Designing a minibinder against acyl-coenzyme A thioesterase THEM4

The site on this Bacillales protein is largely helical and mixes oily side chains with lysines and glutamates. A binder must shield the first kind from water without leaving the second buried and unpaired. The structures here are computed, as is every gain, loss or lack of change; nothing is measured.

Target sequence: MNKHLNELFKACIENATEEELEVLTSVLSGFQKKQKQINSSYIGGLLHMERTIHDEICELTVPLSPLLHNSLGIVHGGMTATVIDSAMGTLANSLLPDGFSAVTTQLNIHYLSIGNGEFLQCKAHIDHKGTKTMVISADVYRSDKKKIAQATGSFFIIKKKNQ

Starting binder, 75 residues: MSKREKKLVRMAKIAFRLNGIDLTDDETVIAILKKAAEAAAESGDDDEDEDTEDGRFDYYTRGFFYILRLLAARR

The two are predicted to dock like this:
């Protein structure tokens, strides 16, 4: 570890609380998931995202921790939006041939209940797939199976450069 | 055990728990940290002084990050 990073690490843990140690450890663990290619993005690693695709449905699960909380100790609405966008994007890209990608052009979210519990699970399914666009819907559930959000998203299909 | 070393032991326990392993015994966690630090030293420079607080902390820190890499690869 270089000298500056070592000094920063010492400073971060010197007077850290139990919650701060839990958050820091989760962040470091998640960063290494990206380094080991267990997750394909840093955000995916940091949130400890686990995803599956089955029958054109993407299921994405994220464990809850203080990292994802707002100042009220409930899931930050922006974290729910990130989970939704990741699930929809994963599904959209899985439906495209090599050399194409989907990019988010619109995301509409209805927040129905507070986010709490042990994890969130997002389920995304395709509503429409055209030649240039897709529309995808998703629902987010708490670990007690209560729906906390519903969403629709629009995606534009692009051709990857150099592939 | 210094204040910083106790926090590293706590972080190691958290890392194991995040991966479904419940280790409550501090002496066991310290032994694992030492073995991980030794394994990490075989692949890099080792200039930590285990007889000072800063040297012991740096040694255990190397062990902690080695454990994180192993746990990340577990799946």
């Amino acid at each position: 570890m270089n000298k500056h990073l070592n000094e920063l690490f010492k400073a971060c843990i010197e007077n850290a609380t139990e919650e701060e140690l839990e958050v820091l450890t989760s962040v470091l663990s998640g960063f290494q998931k990206k380094q080991k290619q267990i997750n394909s993005s840093y955000i995916g690693g940091l949130l400890h995202m686990e995803r599956t695709i089955h029958d054109e449905i993407c299921e994405l699960t994220v464990p809850l921790s203080p990292l994802l909380h707002n100042s009220l100790g409930i899931v930050h609405g922006g974290m729910t939006a990130t989970v939704i966008d990741s699930a929809m994007g994963t599904l959209a890209n899985s439906l495209l041939p090599d050399g194409f990608s989907a990019v988010t052009t619109q995301l509409n979210i209805h927040y129905l209940s507070i986010g709490n519990g042990e994890f969130l699970q997002c389920k995304a399914h395709i509503d429409h797939k055209g030649t240039k666009t897709m529309v995808i819907s998703a629902d987010v559930y708490r670990s007690d199976k209560k729906k906390i959000a519903q969403a629709t998203g629009s995606f534009f299909i692009i051709k990857k450069k150099n592939q | 055990m210094s204040k910083r070393e106790k926090k590293l032991v706590r972080m190691a326990k958290i890392a194991f728990r995040l991966n479904g392993i419940d280790l409550t015994d501090d002496e066991t966690v310290i032994a694992i940290l030492k073995k991980a630090a030794e394994a990490a030293a075989e692949s890099g420079d080792d200039d930590e002084d285990e007889d000072t607080e800063d040297g012991r902390f740096d040694y255990y820190t190397r062990g902690f990050f080695y454990i994180l890499r192993l746990l990340a690869a577990r799946r």

Each candidate is made from, and compared with, the parent sequence, the best design so far. Mutations are always in the binder.

Problem. What happens when L18P enters helix 1 and T61P enters helix 3?

Solution. Computed binding goes down sharply, and the candidate cannot be placed reliably. Binder Leu18 rests against target Ser26 in the parent, and Thr61 against target Phe9. Proline lacks the amide hydrogen that helices rely on, so either mutation could distort the binding face.

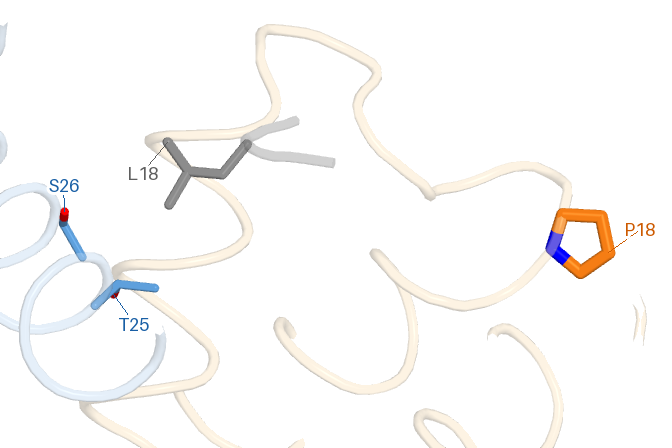
L18P near target Thr25 and Ser26, overlaid on the parent's pose, with the old side chain gray, the new one orange and target residues blue. These views use one predicted model apiece and draw its polar contacts as dashes; the text follows the consensus of the predictions, so the two can differ.

Problem. How does the binder respond to A15L in helix 1 with F64Y in helix 3?

Solution. The pair is predicted to be strongly deleterious, leaving no dependable binding geometry. The original Ala15 only grazes target Thr25, and Phe64 grazes target Thr25 and Leu28. Both replacements are larger, so crowding is possible, though light contacts alone explain little.

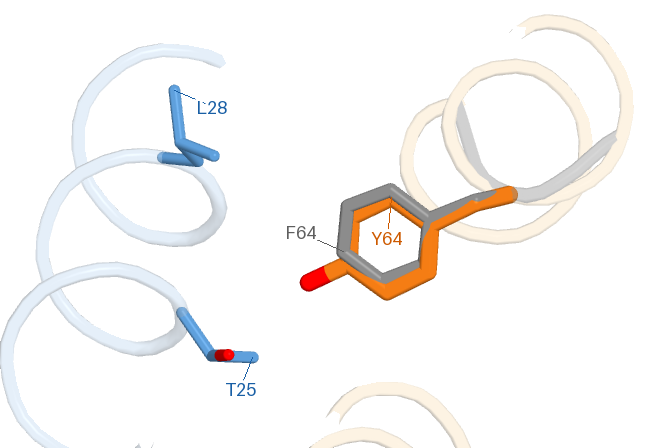
F64Y near target Thr25 and Leu28, overlaid on the parent's pose.

Problem. What do R4Y and I14P, both in helix 1, do?

Solution. The modelled interface deteriorates greatly, and its arrangement becomes uncertain. The parent's Arg4 forms a salt bridge with target Glu14, while its Ile14 lies against target Leu21, Glu22 and Thr25. A helix-breaking proline is the likelier cause, but tyrosine is not tested separately.

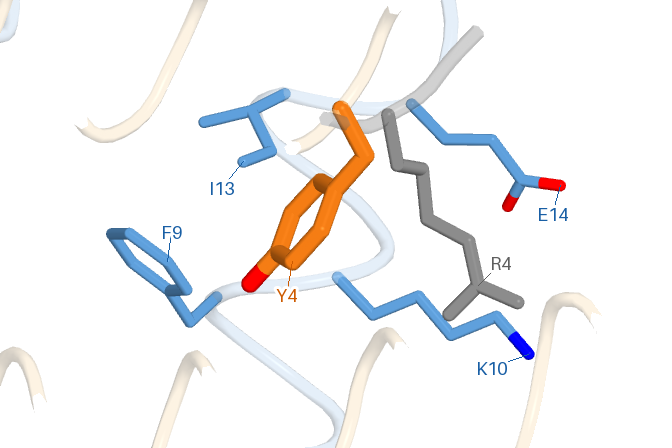
R4Y beside target Phe9, Lys10, Ile13 and Glu14.

Problem. What follows from pairing K7N in helix 1 with F64H in helix 3?

Solution. Computed binding goes down steeply, with no trustworthy placement. Binder Lys7 originally runs along target Ile13, Glu14 and Leu21 and hydrogen-bonds to the backbone of target Ala16. Asparagine is probably too short for both jobs, and histidine adds polarity near target Leu28.

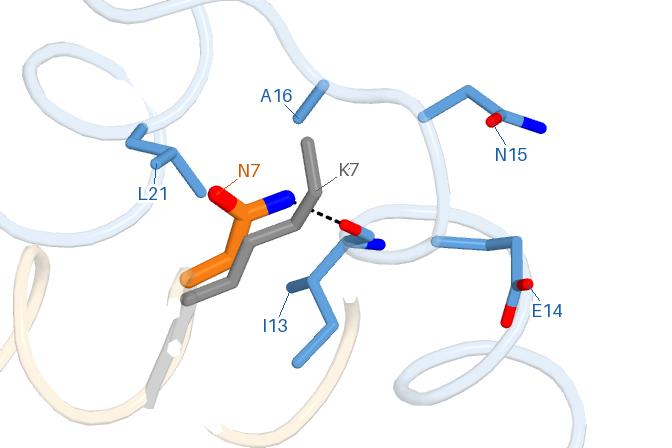
K7N beside target Ile13, Glu14, Asn15, Ala16 and Leu21.

Problem. How does helix 3 fare with D58N and F64M?

Solution. Together they are predicted to be deleterious. Binder Asn58 keeps the aspartate's hydrogen bond to target Asn6 but, being uncharged, loses the salt bridge to target Lys10. Met64 reaches target Phe9, while binder Lys7 slips off target Glu14. The lost charge pair may matter, but so may removing the ring at 64.

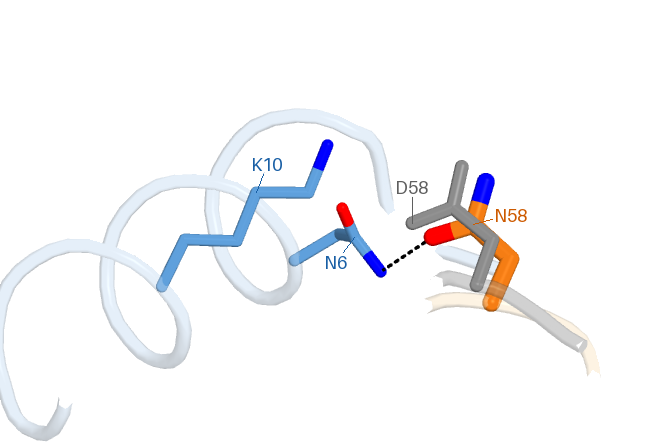
D58N beside target Asn6 and Lys10.

Problem. What is the effect of L8I and R10K in helix 1?

Solution. The modelled interface deteriorates severely. Binder residue 8 moves from target Phe9 to Ile13. Binder Lys10 keeps the salt bridge to target Glu18 and adds packing there and on target Leu21. Elsewhere, Lys7 gains a hydrogen bond to the target Ile13 backbone, but Arg4 loses its packing on target Glu14, Arg17 its bridge to target Glu22, and Asp58 its bond to target Asn6. Isoleucine, branching nearer the backbone than leucine, may shift the fit.

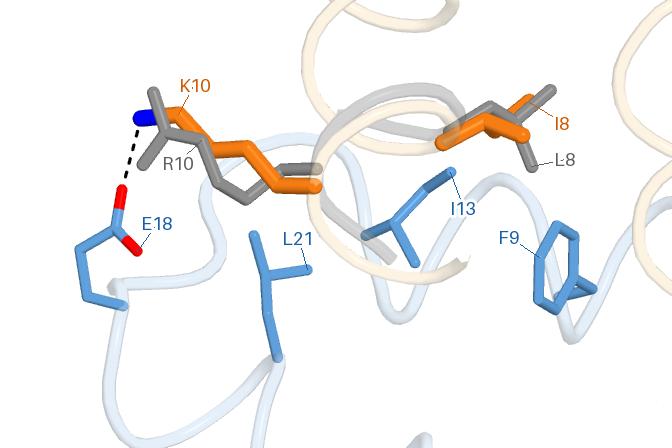
L8I and R10K beside target Phe9, Ile13, Glu18 and Leu21.

Problem. What comes of F64K and L68Y in helix 3?

Solution. They are predicted to be highly deleterious, and no convincing complex emerges. Both original side chains face target Leu28, Leu68 more closely. A charge and a bulky phenol may suit that oily neighbor poorly. Every candidate replacing Phe64 loses ground, though each carries another mutation.

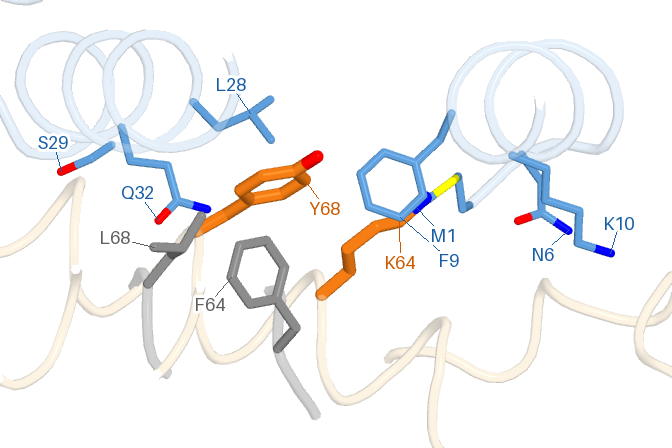
F64K and L68Y overlaid on the parent's pose, near target residues including Phe9, Leu28, Ser29 and Gln32.

Problem. How does K3R in helix 1 combine with F65W in helix 3?

Solution. Computed binding goes down. Binder Arg3 preserves the hydrogen bond to target Asn15. Trp65 retains target Phe9 and Leu28 but gives up Met1, and binder Leu68 parts from target Leu28. The larger ring may disturb the surrounding packing.

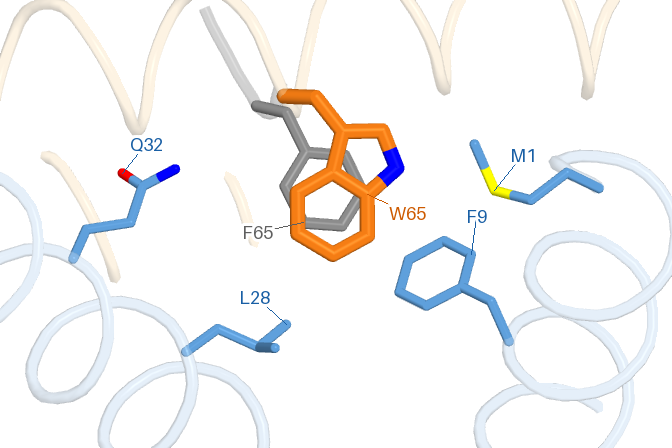
F65W beside target Met1, Phe9, Leu28 and Gln32.

Problem. What do K3H and R4E do at the start of helix 1?

Solution. The pair is predicted to be neutral. Binder His3 loses the bond to target Asn15 and just brushes target Glu14. Binder Glu4 lies against target Lys10 and Glu14, exchanging a like charge near the first for one near the second. Asp58 also loses its bridge to target Lys10. These contacts do not explain why the losses cost so little.

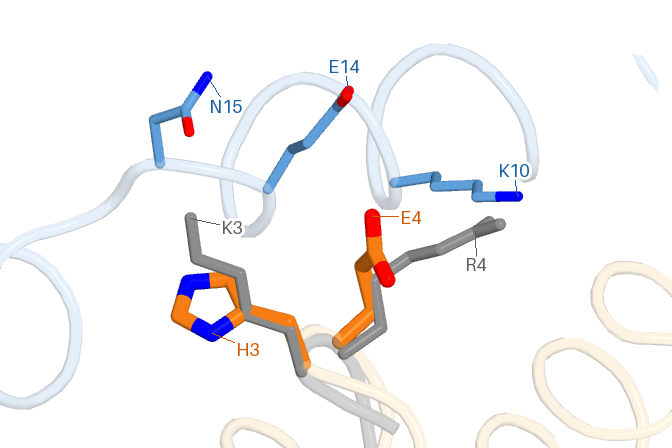
K3H and R4E beside target Lys10, Glu14 and Asn15.

Problem. What does R4L do alone?

Solution. The modelled interface improves, and this candidate becomes the parent sequence. Binder Arg4 pairs with target Glu14 but sits near the positive target Lys10. Leu4 lies against both and also reaches target Ile13. Either charge at position 4 meets a repelling neighbor, so uncharged packing plausibly suits it better. The gain comes although Lys7 leaves target Glu14 and Asp58 loses its bridge to target Lys10.

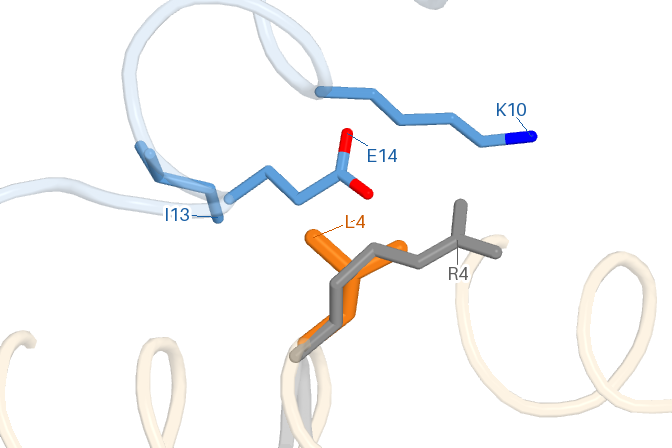
R4L beside target Lys10, Ile13 and Glu14.

Problem. What is the effect of R75Q, at the binder's C-terminus?

Solution. Computed binding stays about level, and the parent is kept. Glutamine rests on target Ile38 as arginine does, suggesting that the charge contributes little.

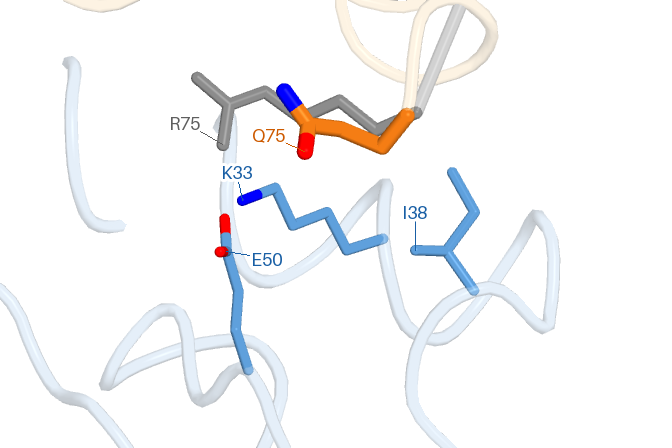
R75Q beside target Lys33, Ile38 and Glu50.

Problem. How does K3R behave by itself?

Solution. It is predicted to be neutral and is not retained. Either side chain donates a hydrogen bond to target Asn15. This points to F65W as the cause of the earlier decline, although the parent has since changed.

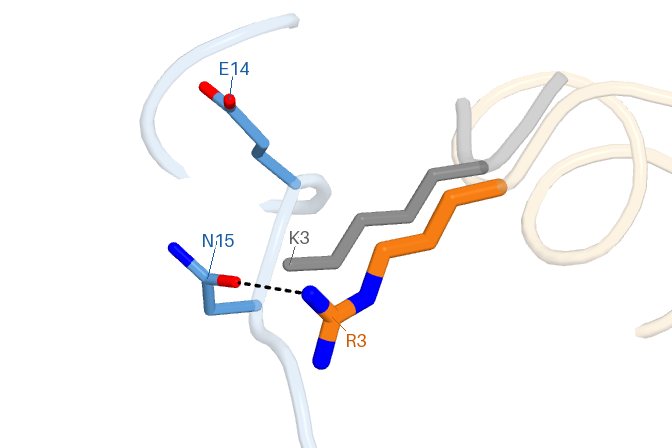
K3R beside target Glu14 and Asn15.

Problem. What follows from E50L, in a loop, with T61S in helix 3?

Solution. Computed binding goes up, and both mutations pass into the parent sequence. Binder residue 50 has no persistent target contact before or after, and Ser61 touches target Phe9 more lightly than threonine. The contacts do not account for the gain, and neither mutation can claim it alone.

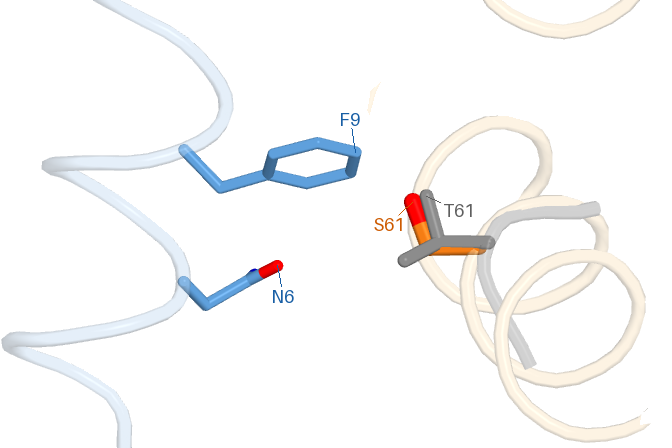
T61S beside target Asn6 and Phe9.

Problem. What does the loop mutation E48A do?

Solution. The modelled interface is essentially unchanged, so the parent stands. Neither glutamate nor alanine engages the target consistently here.

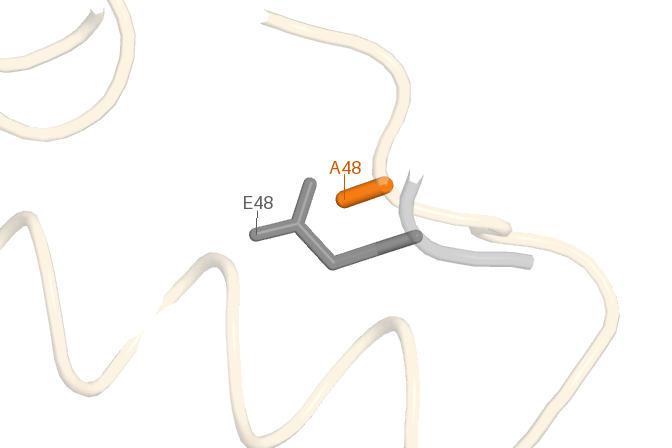
E48A, with no target residue near enough to draw.

Problem. How does R10M fare in helix 1?

Solution. This mutation is predicted to be neutral, and binder Arg10 stays. Methionine trades the salt bridge to target Glu18 for packing against that residue and target Leu21, perhaps an even exchange. Since the position tolerates losing its charge, L8I looks the likelier culprit in the L8I and R10K candidate, though this is unproven.

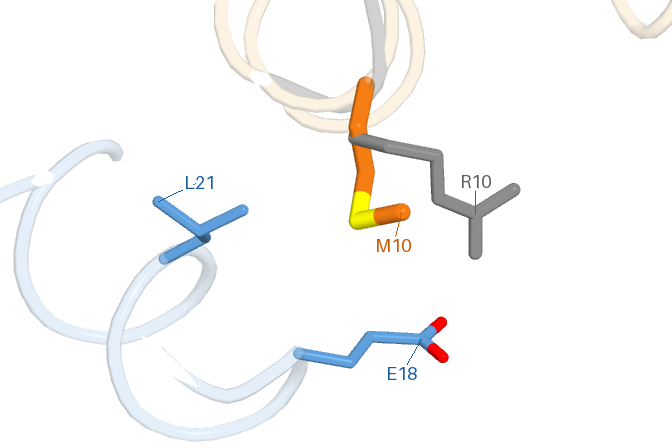
R10M beside target Glu18 and Leu21.

Problem. What results from L18M in helix 1 with R69G in helix 3?

Solution. The combination is predicted to be beneficial and is carried forward. Binder Leu18 touches target Thr25 and Ser26 in this parent; Met18 keeps only Ser26. Gly69 gives up arginine's packing on target Gln32 but preserves the backbone hydrogen bond. Binder Phe65 gains its own backbone bond to target Gln32, and Lys3 settles against target Glu14. Removing a long side chain may let helix 3 sit closer, but the two mutations are not separated.

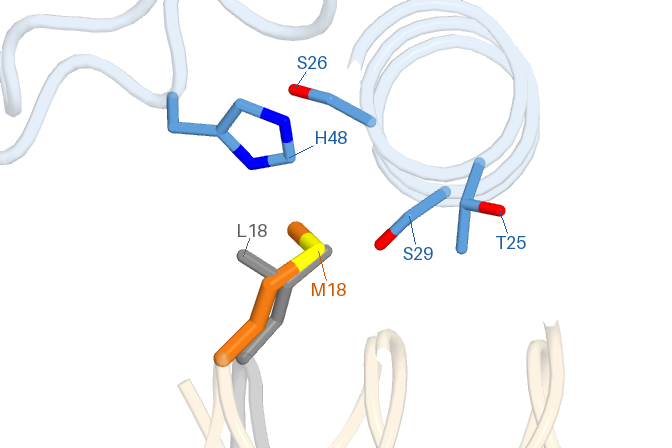
L18M beside target Thr25, Ser26, Ser29 and His48.

The best design overall carries R4L, L18M, E50L, T61S and R69G. Its computed binding is far above that of the starting binder, and its interface is predicted with confidence.

Final sequence: MSKLEKKLVRMAKIAFRMNGIDLTDDETVIAILKKAAEAAAESGDDDEDLDTEDGRFDYYSRGFFYILGLLAARR

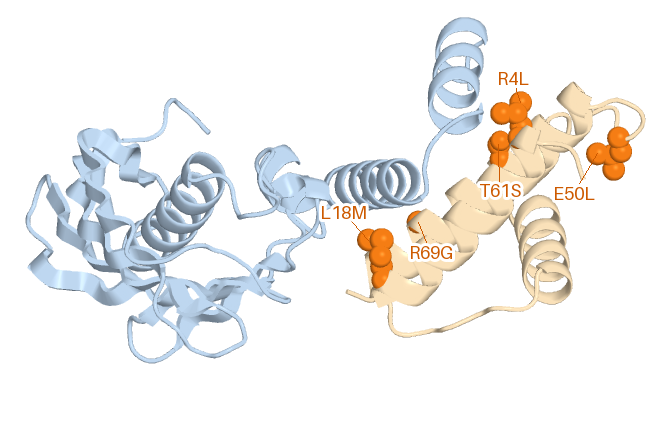
The final complex, with the target pale blue, the binder pale orange and the mutated side chains as orange spheres.

For this target, the predictions favor a nonpolar face built from two helices. Binder Leu8, Met11, Phe57 and Phe65 surround target Phe9; Met11 and Ile14 cover target Leu21 and Thr25; and Phe65 and Leu68 cover target Leu28. Position 4 does best with leucine, spanning target Lys10, Ile13 and Glu14, the only gain traced to a single mutation.

Around this core, the models retain a long lysine at binder position 7 reaching the target Ala16 backbone, Asp58 bonding to target Asn6, and Asp54 pairing with target Lys10. Position 3 accepts lysine or arginine, 10 arginine or methionine, and 75 arginine or glutamine. Target Gln32 is held through backbone hydrogen bonds, so glycine suffices at 69. Met18, Leu50 and Ser61, like Gly69, are supported only in pairs.

The predictions argue against prolines within the helices, tryptophan at 65 and probably isoleucine at 8. On evidence from paired mutations only, they also discourage shortening Lys7, neutralizing Asp58, replacing Phe64, and enlarging Ala15 or Leu68.